The target is a Pre-C2HC domain-containing protein from the spider Araneus ventricosus, and the sequence used here may represent a single domain of it.

Target sequence: MGIPTVCPVISEQITSRFLLPYIPLETSLQELTDELEAENTIKIHEDRRFLSDKSRNIATEIVLVTTYGNNIPQHIKLWLTRQEISLFIDKPRQCRKCFSFSHPTSKCKNESTCEICGEQHNIQSCTSPTMTCILCKGPHKATDLKCPKSEEERKSLNLNV

The starting design is a helical minibinder of 78 residues: SFLRDEARRLYLKFRGEPFLREQFESIFELLDLIKENPRKARRTAEHQARILENNPNYSDAEEVLRLLRRIDEYIRRQ

In silico complex, binder last:
Amino acid sequence: MGIPTVCPVISEQITSRFLLPYIPLETSLQELTDELEAENTIKIHEDRRFLSDKSRNIATEIVLVTTYGNNIPQHIKLWLTRQEISLFIDKPRQCRKCFSFSHPTSKCKNESTCEICGEQHNIQSCTSPTMTCILCKGPHKATDLKCPKSEEERKSLNLNV
Amino acid sequence: SFLRDEARRLYLKFRGEPFLREQFESIFELLDLIKENPRKARRTAEHQARILENNPNYSDAEEVLRLLRRIDEYIRRQ
């Protein structure tokens, strides 16, 4: 019985993420957090080094900063220096009808498809024994964040940092 | 000091450039920080140099970048 409506404003924590380049590897993430909170009006949930090498996960000078709230200033001050920031995109916007990344659902001109199997039926009536992504034909939902097409889009969006 | 005098000279040379003027304000704060907090001063110098050298107008800022590297070298010798 789903009588109580889950209010979006009382879900877990609302967070925002941005990439912060030029952080030397010898700088600890705690030291970075302390500086960011001391010089800006933000509260940091987590800092993580951005990894560049797919096969070795080698840390880079780029740090992924996660803050509490949905309001990130256009500029931050860090080590006495003001710099612009860009939001990190971890979930590319995806059409809910055809699952394309090229348009919002409201502008979709394609027929609705099932995210599980790619056929034209309501997901609640899907009887497919397997998952087939309509985007890449892999064995996962079209909405799976590990889908190669989703990863390509996410990488493309974040390379504009 | 010699580094502060050089910073003042470059500041006067480039103070008409809004980006570089703001950079010099940070540099003067950095110079003041060296004695009070050498570890933070080292981090500050490293970060400022990386920001400046990745600026699209880097060729106009080469003298300022050299100053920052000299400040970094000075801090490392303390």

The site on the target combines exposed hydrophobic side chains, including Tyr22, Leu78, Trp79 and Leu80, with acidic ones such as Glu31, Glu35 and Glu61. The binder meets it mainly through helix 3, with some help from helix 2. All structures and outcomes here are computed, and no experiment stands behind them. Each variant is made from, and compared with, the best design so far, called the working design. Replacements are always in the binder.

The first variant, p.Glu22Arg, is predicted to be harmless. Glu22 in helix 2 forms a salt bridge with target Arg82, while the arginine finds no lasting partner. Binder Arg39 pairs with target Glu31 in this model, which may offset the loss. With no net gain, the working design stays.

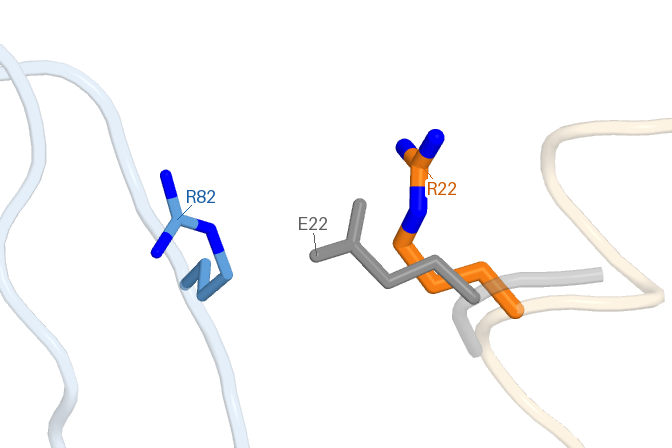
Close-up of p.Glu22Arg near target Arg82, with the old side chain in gray, the new one in orange and target residues in blue. The close-ups each come from a single predicted structure, whose polar contacts are dashed; the text counts only contacts that most of the models share.

In helix 3, p.Arg43Tyr is disfavored by the calculation. Arg43 lies against target Trp79 and Glu31 and forms a salt bridge with the latter. The tyrosine variant cannot be placed reliably, perhaps because a broad, rigid ring fits poorly where a flexible chain lay.

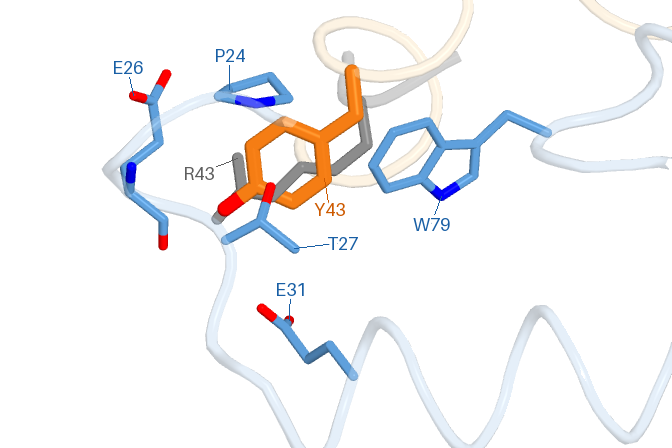
The p.Arg43Tyr replacement with target Pro24, Glu26, Thr27, Glu31 and Trp79.

At the same position, p.Arg43Gly gives a poorer predicted binder, again with an uncertain binding mode. Glycine has no side chain to cover target Trp79 or reach Glu31, and it tends to loosen helices. Arg43 remains.

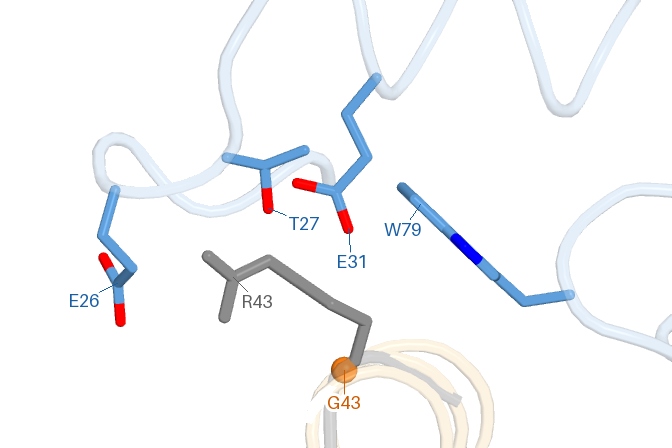
The p.Arg43Gly variant overlaid on the earlier pose, with target Glu26, Thr27, Glu31 and Trp79.

The replacement p.Glu29Val is predicted to be neutral. Glu29 in helix 2 only grazes target Lys77 and Leu80, whereas valine rests against Leu80. This small hydrophobic contact apparently adds too little to matter, and it is not kept.

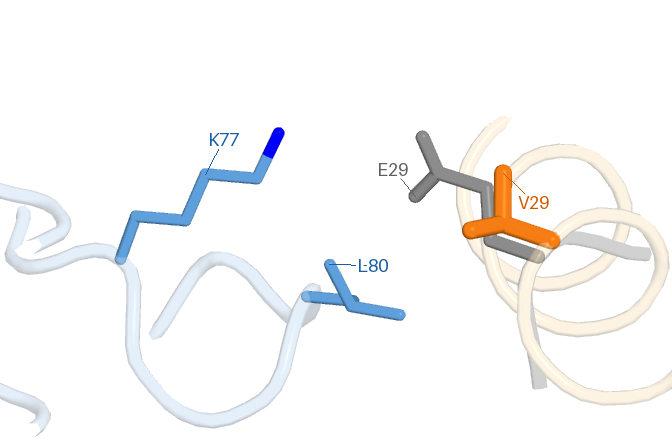
The p.Glu29Val replacement beside target Lys77 and Leu80.

With p.Lys40Gly, predicted binding is about unchanged. The helix 3 salt bridge from Lys40 to target Glu35 disappears, but other contacts form, including a bridge from binder Glu29 to target Lys77 and a hydrogen bond from binder Thr44 to the backbone of target Trp79. These may compensate. Lys40 is retained.

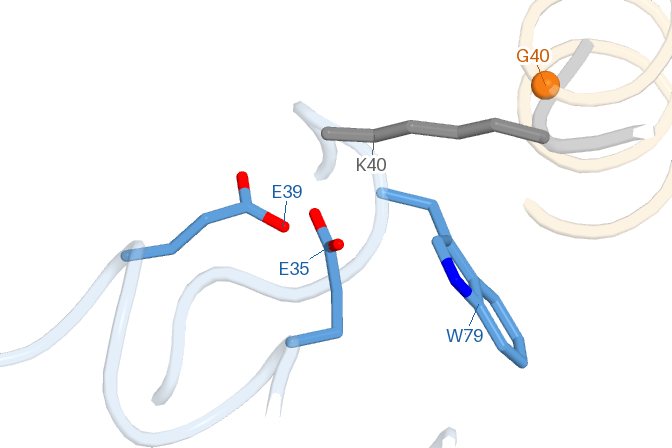
The p.Lys40Gly replacement with target Glu35, Glu39 and Trp79.

Next, p.Arg43Leu is predicted to strengthen binding. Leucine gives up the bridge to target Glu31 but keeps the contact with Trp79 and adds Pro24 and Glu26. Binder Arg39 now pairs with target Glu31, binder Arg42 with target Glu26, and binder Glu29 with target Lys77. A medium-sized aliphatic side chain seems to suit this spot, while neighbors handle the charges. This becomes the working design.

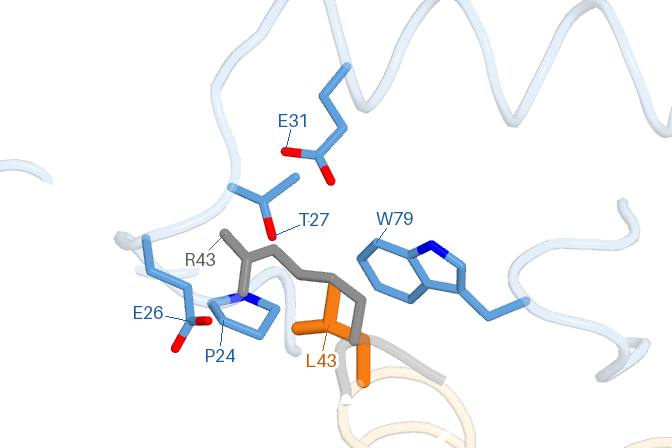
The p.Arg43Leu replacement among target Pro24, Glu26, Thr27, Glu31 and Trp79.

Together, p.Arg50Glu and p.Asn54Leu are strongly disfavored by the calculation. Both original helix 3 residues lean on target Tyr22, and Arg50 also pairs with target Glu61. The variant has no dependable placement. Putting a negative charge near Glu61 is a plausible cause, although the two effects cannot be separated.

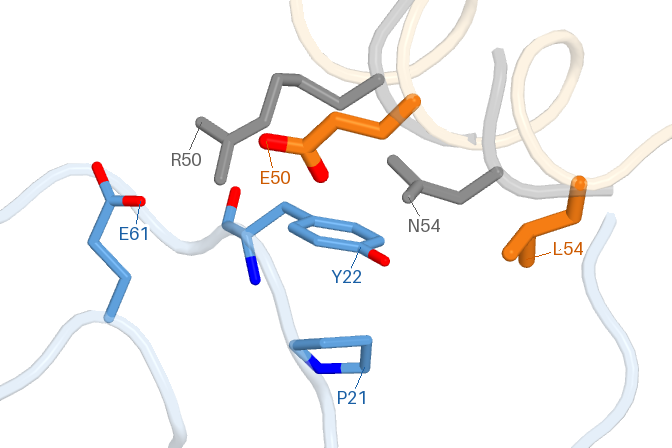
The p.Arg50Glu and p.Asn54Leu variant overlaid on the earlier pose, with target Pro21, Tyr22 and Glu61.

The predicted effect of p.Leu30Ile is strongly negative. Leu30 in helix 2 only brushes target Leu80, yet with isoleucine the complex is no longer modelled with confidence. The contacts do not explain this, though branching close to the backbone might disturb the binder's own packing.

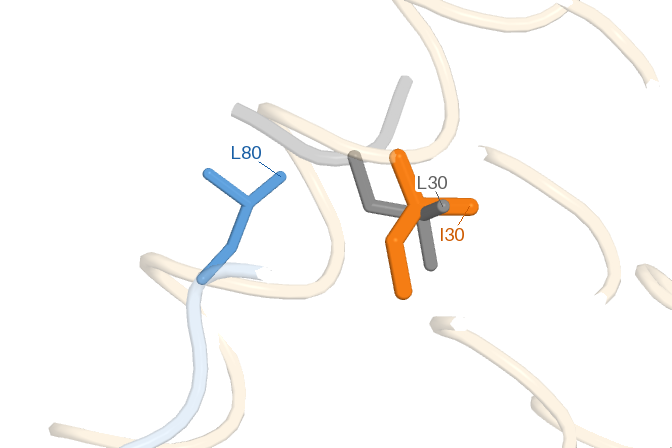
The p.Leu30Ile replacement next to target Leu80.

The variant p.His47Tyr is a better predicted binder. In the middle of helix 3, His47 touches target Tyr22, Leu78 and Trp79 and hydrogen-bonds to Gln83. Tyrosine preserves all of this and also packs against target Thr81 and Gln83, while binder Ile51 loses its contact with Gln83. The larger ring probably fills the space better while still offering a polar group. Tyr47 joins Leu43 in the working design.

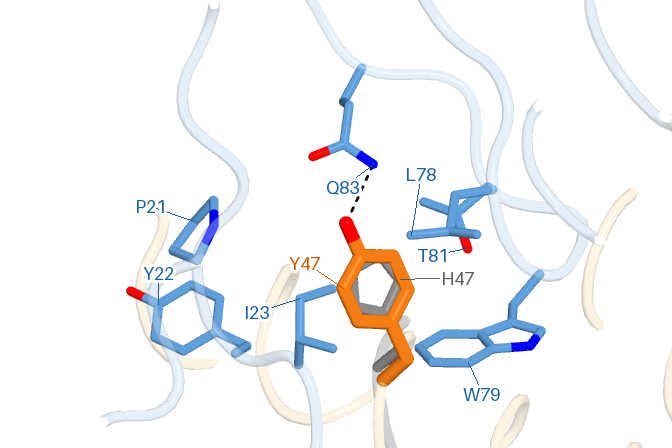
The p.His47Tyr replacement with target Pro21, Tyr22, Ile23, Leu78, Trp79, Thr81 and Gln83.

Combining p.Leu33Ala with p.Arg42Lys is predicted to weaken binding. Position 33 in helix 2 has little contact with the target in either form. In helix 3, Lys42 fails to keep the salt bridge that Arg42 makes with target Glu26, and binder Leu43 loses its contacts with target Pro24 and Glu26. Arginine's longer reach may matter, but the alanine could also contribute. Neither replacement is kept.

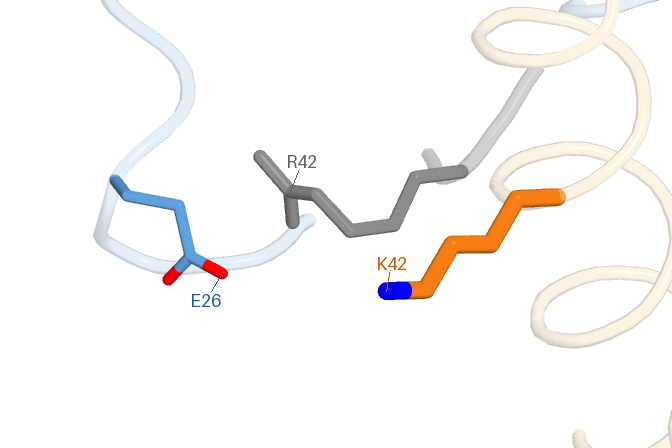
The p.Arg42Lys replacement near target Glu26.

The replacement p.Leu43Glu is predicted to be very harmful. Leucine's packing against target Pro24, Glu26 and Trp79 gives way to an uncertain pose. A carboxylate here would face a hydrophobic patch flanked by target Glu26 and Glu31, so repulsion and the cost of shedding water are likely reasons.

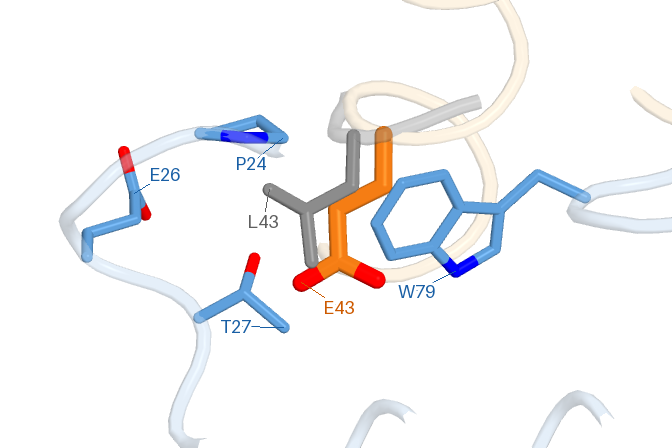
The p.Leu43Glu variant overlaid on the earlier pose, with target Pro24, Glu26, Thr27 and Trp79.

The pair p.Lys40Asn and p.Arg42Trp makes a far poorer predicted binder. The original residues form salt bridges with target Glu35 and Glu26, respectively, and Lys40 also touches target Trp79. The variant cannot be positioned reliably. Removing two positive charges from beside an acidic surface may be responsible, but neither replacement can be singled out.

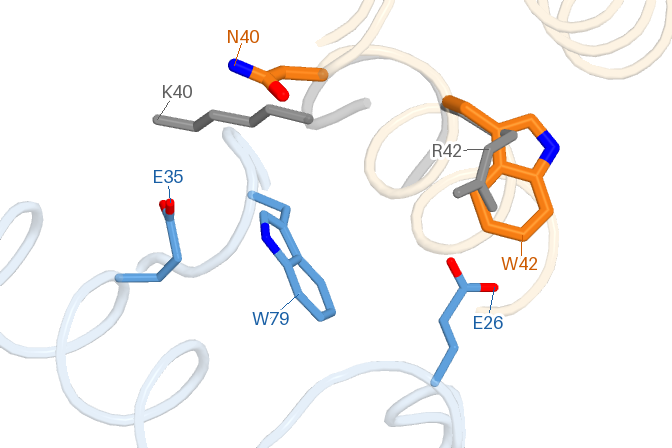
The p.Lys40Asn and p.Arg42Trp variant overlaid on the earlier pose, with target Glu26, Glu35 and Trp79.

On its own, p.Arg42Ile is predicted to weaken binding greatly. Isoleucine makes no steady contact in place of the bridge to target Glu26, and binder Leu43 again loses target Pro24 and Glu26. This suggests that Arg42 both pairs a charge and helps seat its neighbor, and the working design keeps it.

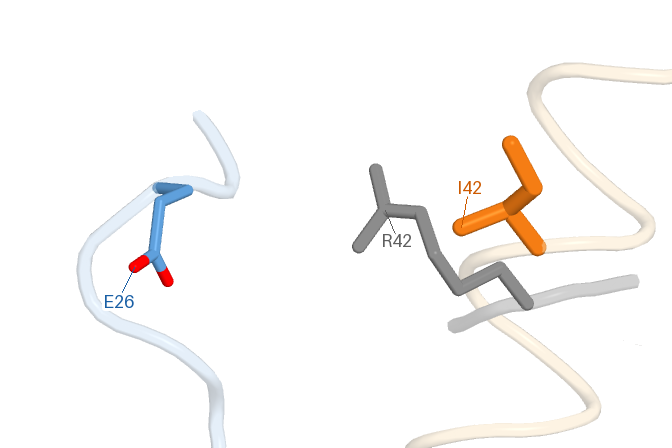
The p.Arg42Ile replacement near target Glu26.

For p.Arg50Pro, the predicted effect is negative. Proline still touches target Tyr22 but cannot form arginine's salt bridge with target Glu61. It also lacks the backbone hydrogen that a helix needs, so strain in helix 3 may add to the cost. Arg50 stays.

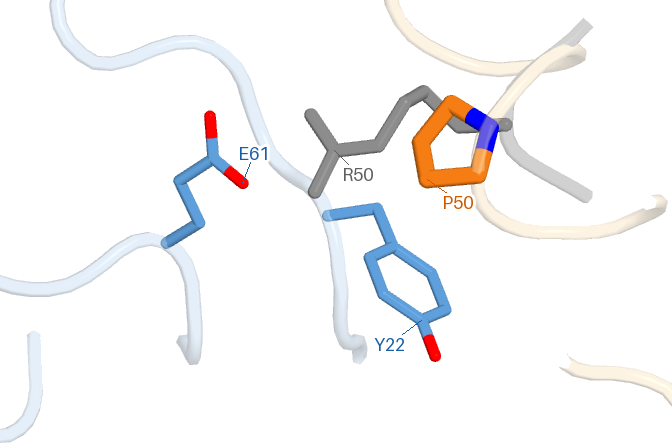
The p.Arg50Pro replacement with target Tyr22 and Glu61.

One turn along the helix, p.Asn54His is predicted to be harmless. Asparagine and histidine both rest against target Tyr22, and the ring brings no new partner. The working design is unchanged.

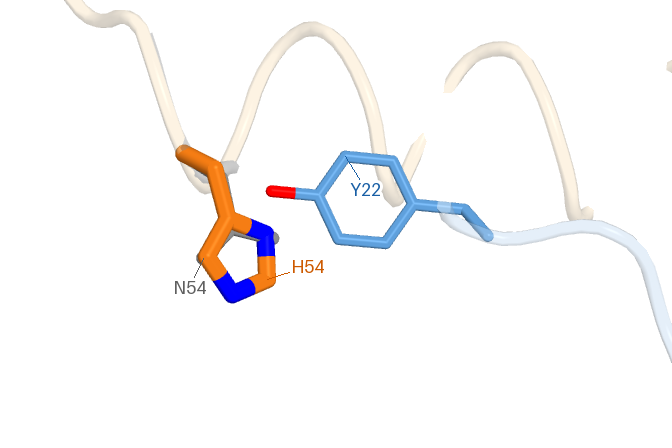
The p.Asn54His replacement against target Tyr22.

The combination of p.Lys40Arg and p.Thr44Ala is favored by the calculation. Arg40 loses lysine's contact with target Trp79 but bridges to both target Glu35 and Glu39, where lysine reaches only Glu35. Ala44 keeps threonine's contact with target Trp79 and gives up Leu80. Nearby, binder Gln48 gains hydrogen bonds to target Thr81 and the Trp79 backbone, and binder Glu46 meets target Pro24, although Tyr47 loses its contact with target Thr81. Arginine's broad charged group and alanine's small size could each help, so the credit belongs to the pair. Both enter the working design.

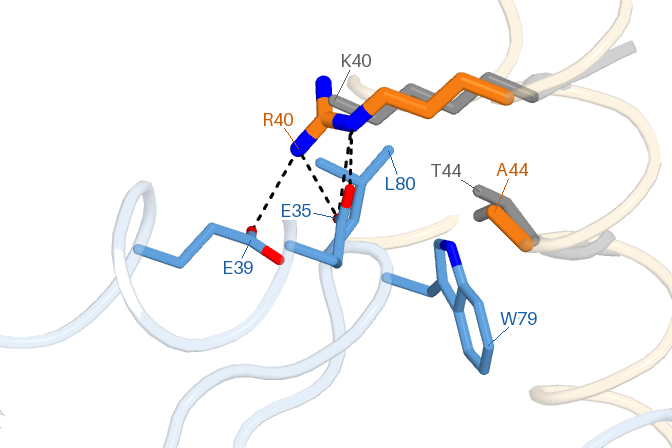
The p.Lys40Arg and p.Thr44Ala replacements with target Glu35, Glu39, Trp79 and Leu80.

The variant p.Ser26Ala leaves predicted binding much the same. Ser26 in helix 2 hydrogen-bonds to the backbone of target Leu80, and alanine packs against that residue instead. Binder Gln48 similarly trades its hydrogen bond to target Thr81 for packing. The exchanges appear to balance, and Ser26 remains.

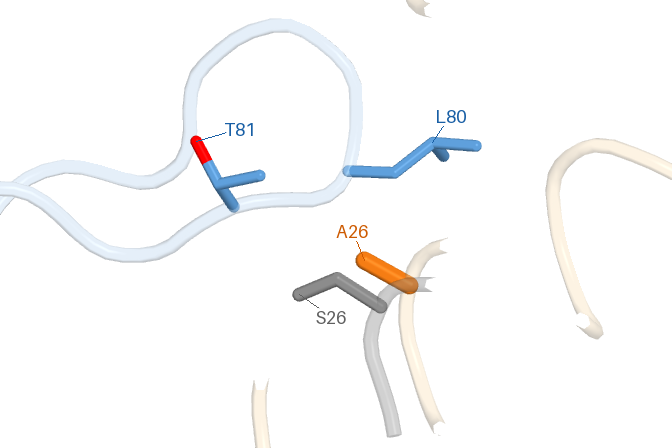
The p.Ser26Ala replacement beside target Leu80 and Thr81.

The best design overall carries p.Lys40Arg, p.Arg43Leu, p.Thr44Ala and p.His47Tyr. It is a far better predicted binder than the starting design, and its interface is modelled with confidence.

Final sequence: SFLRDEARRLYLKFRGEPFLREQFESIFELLDLIKENPRRARLAAEYQARILENNPNYSDAEEVLRLLRRIDEYIRRQ

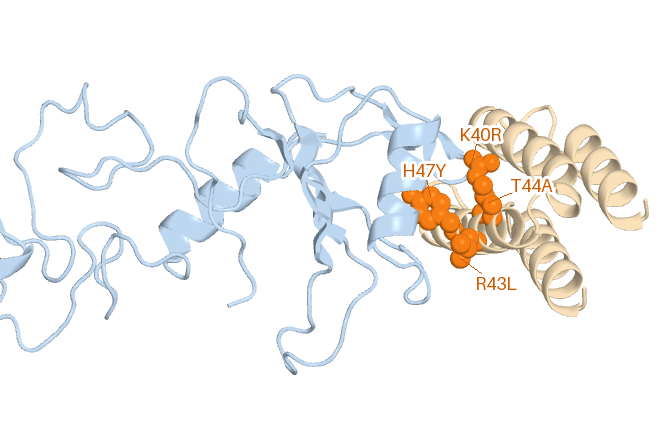
The whole final complex, with the target in pale blue, the binder in pale orange and the side chains that differ from the start as orange spheres.

Against this target, the predictions favor a helix with a closely packed center and positive charges around it. At the center, binder position 43 suits leucine, which covers target Pro24 and Trp79. Position 47 suits tyrosine, which lies against target Tyr22, Leu78 and Trp79 and hydrogen-bonds to Gln83. Around these, the calculation prefers arginine at 42 for target Glu26 and at 50 for target Glu61. Arginine at 40, reaching target Glu35 and Glu39, is favored together with alanine at 44. Binder positions 22, 26, 29 and 54 accept the replacements tried without predicted gain or loss.

The predictions argue against glycine, tyrosine and especially glutamate at 43, against giving up the arginines at 42 and 50, and against isoleucine at 30, even though that position has little contact with the target.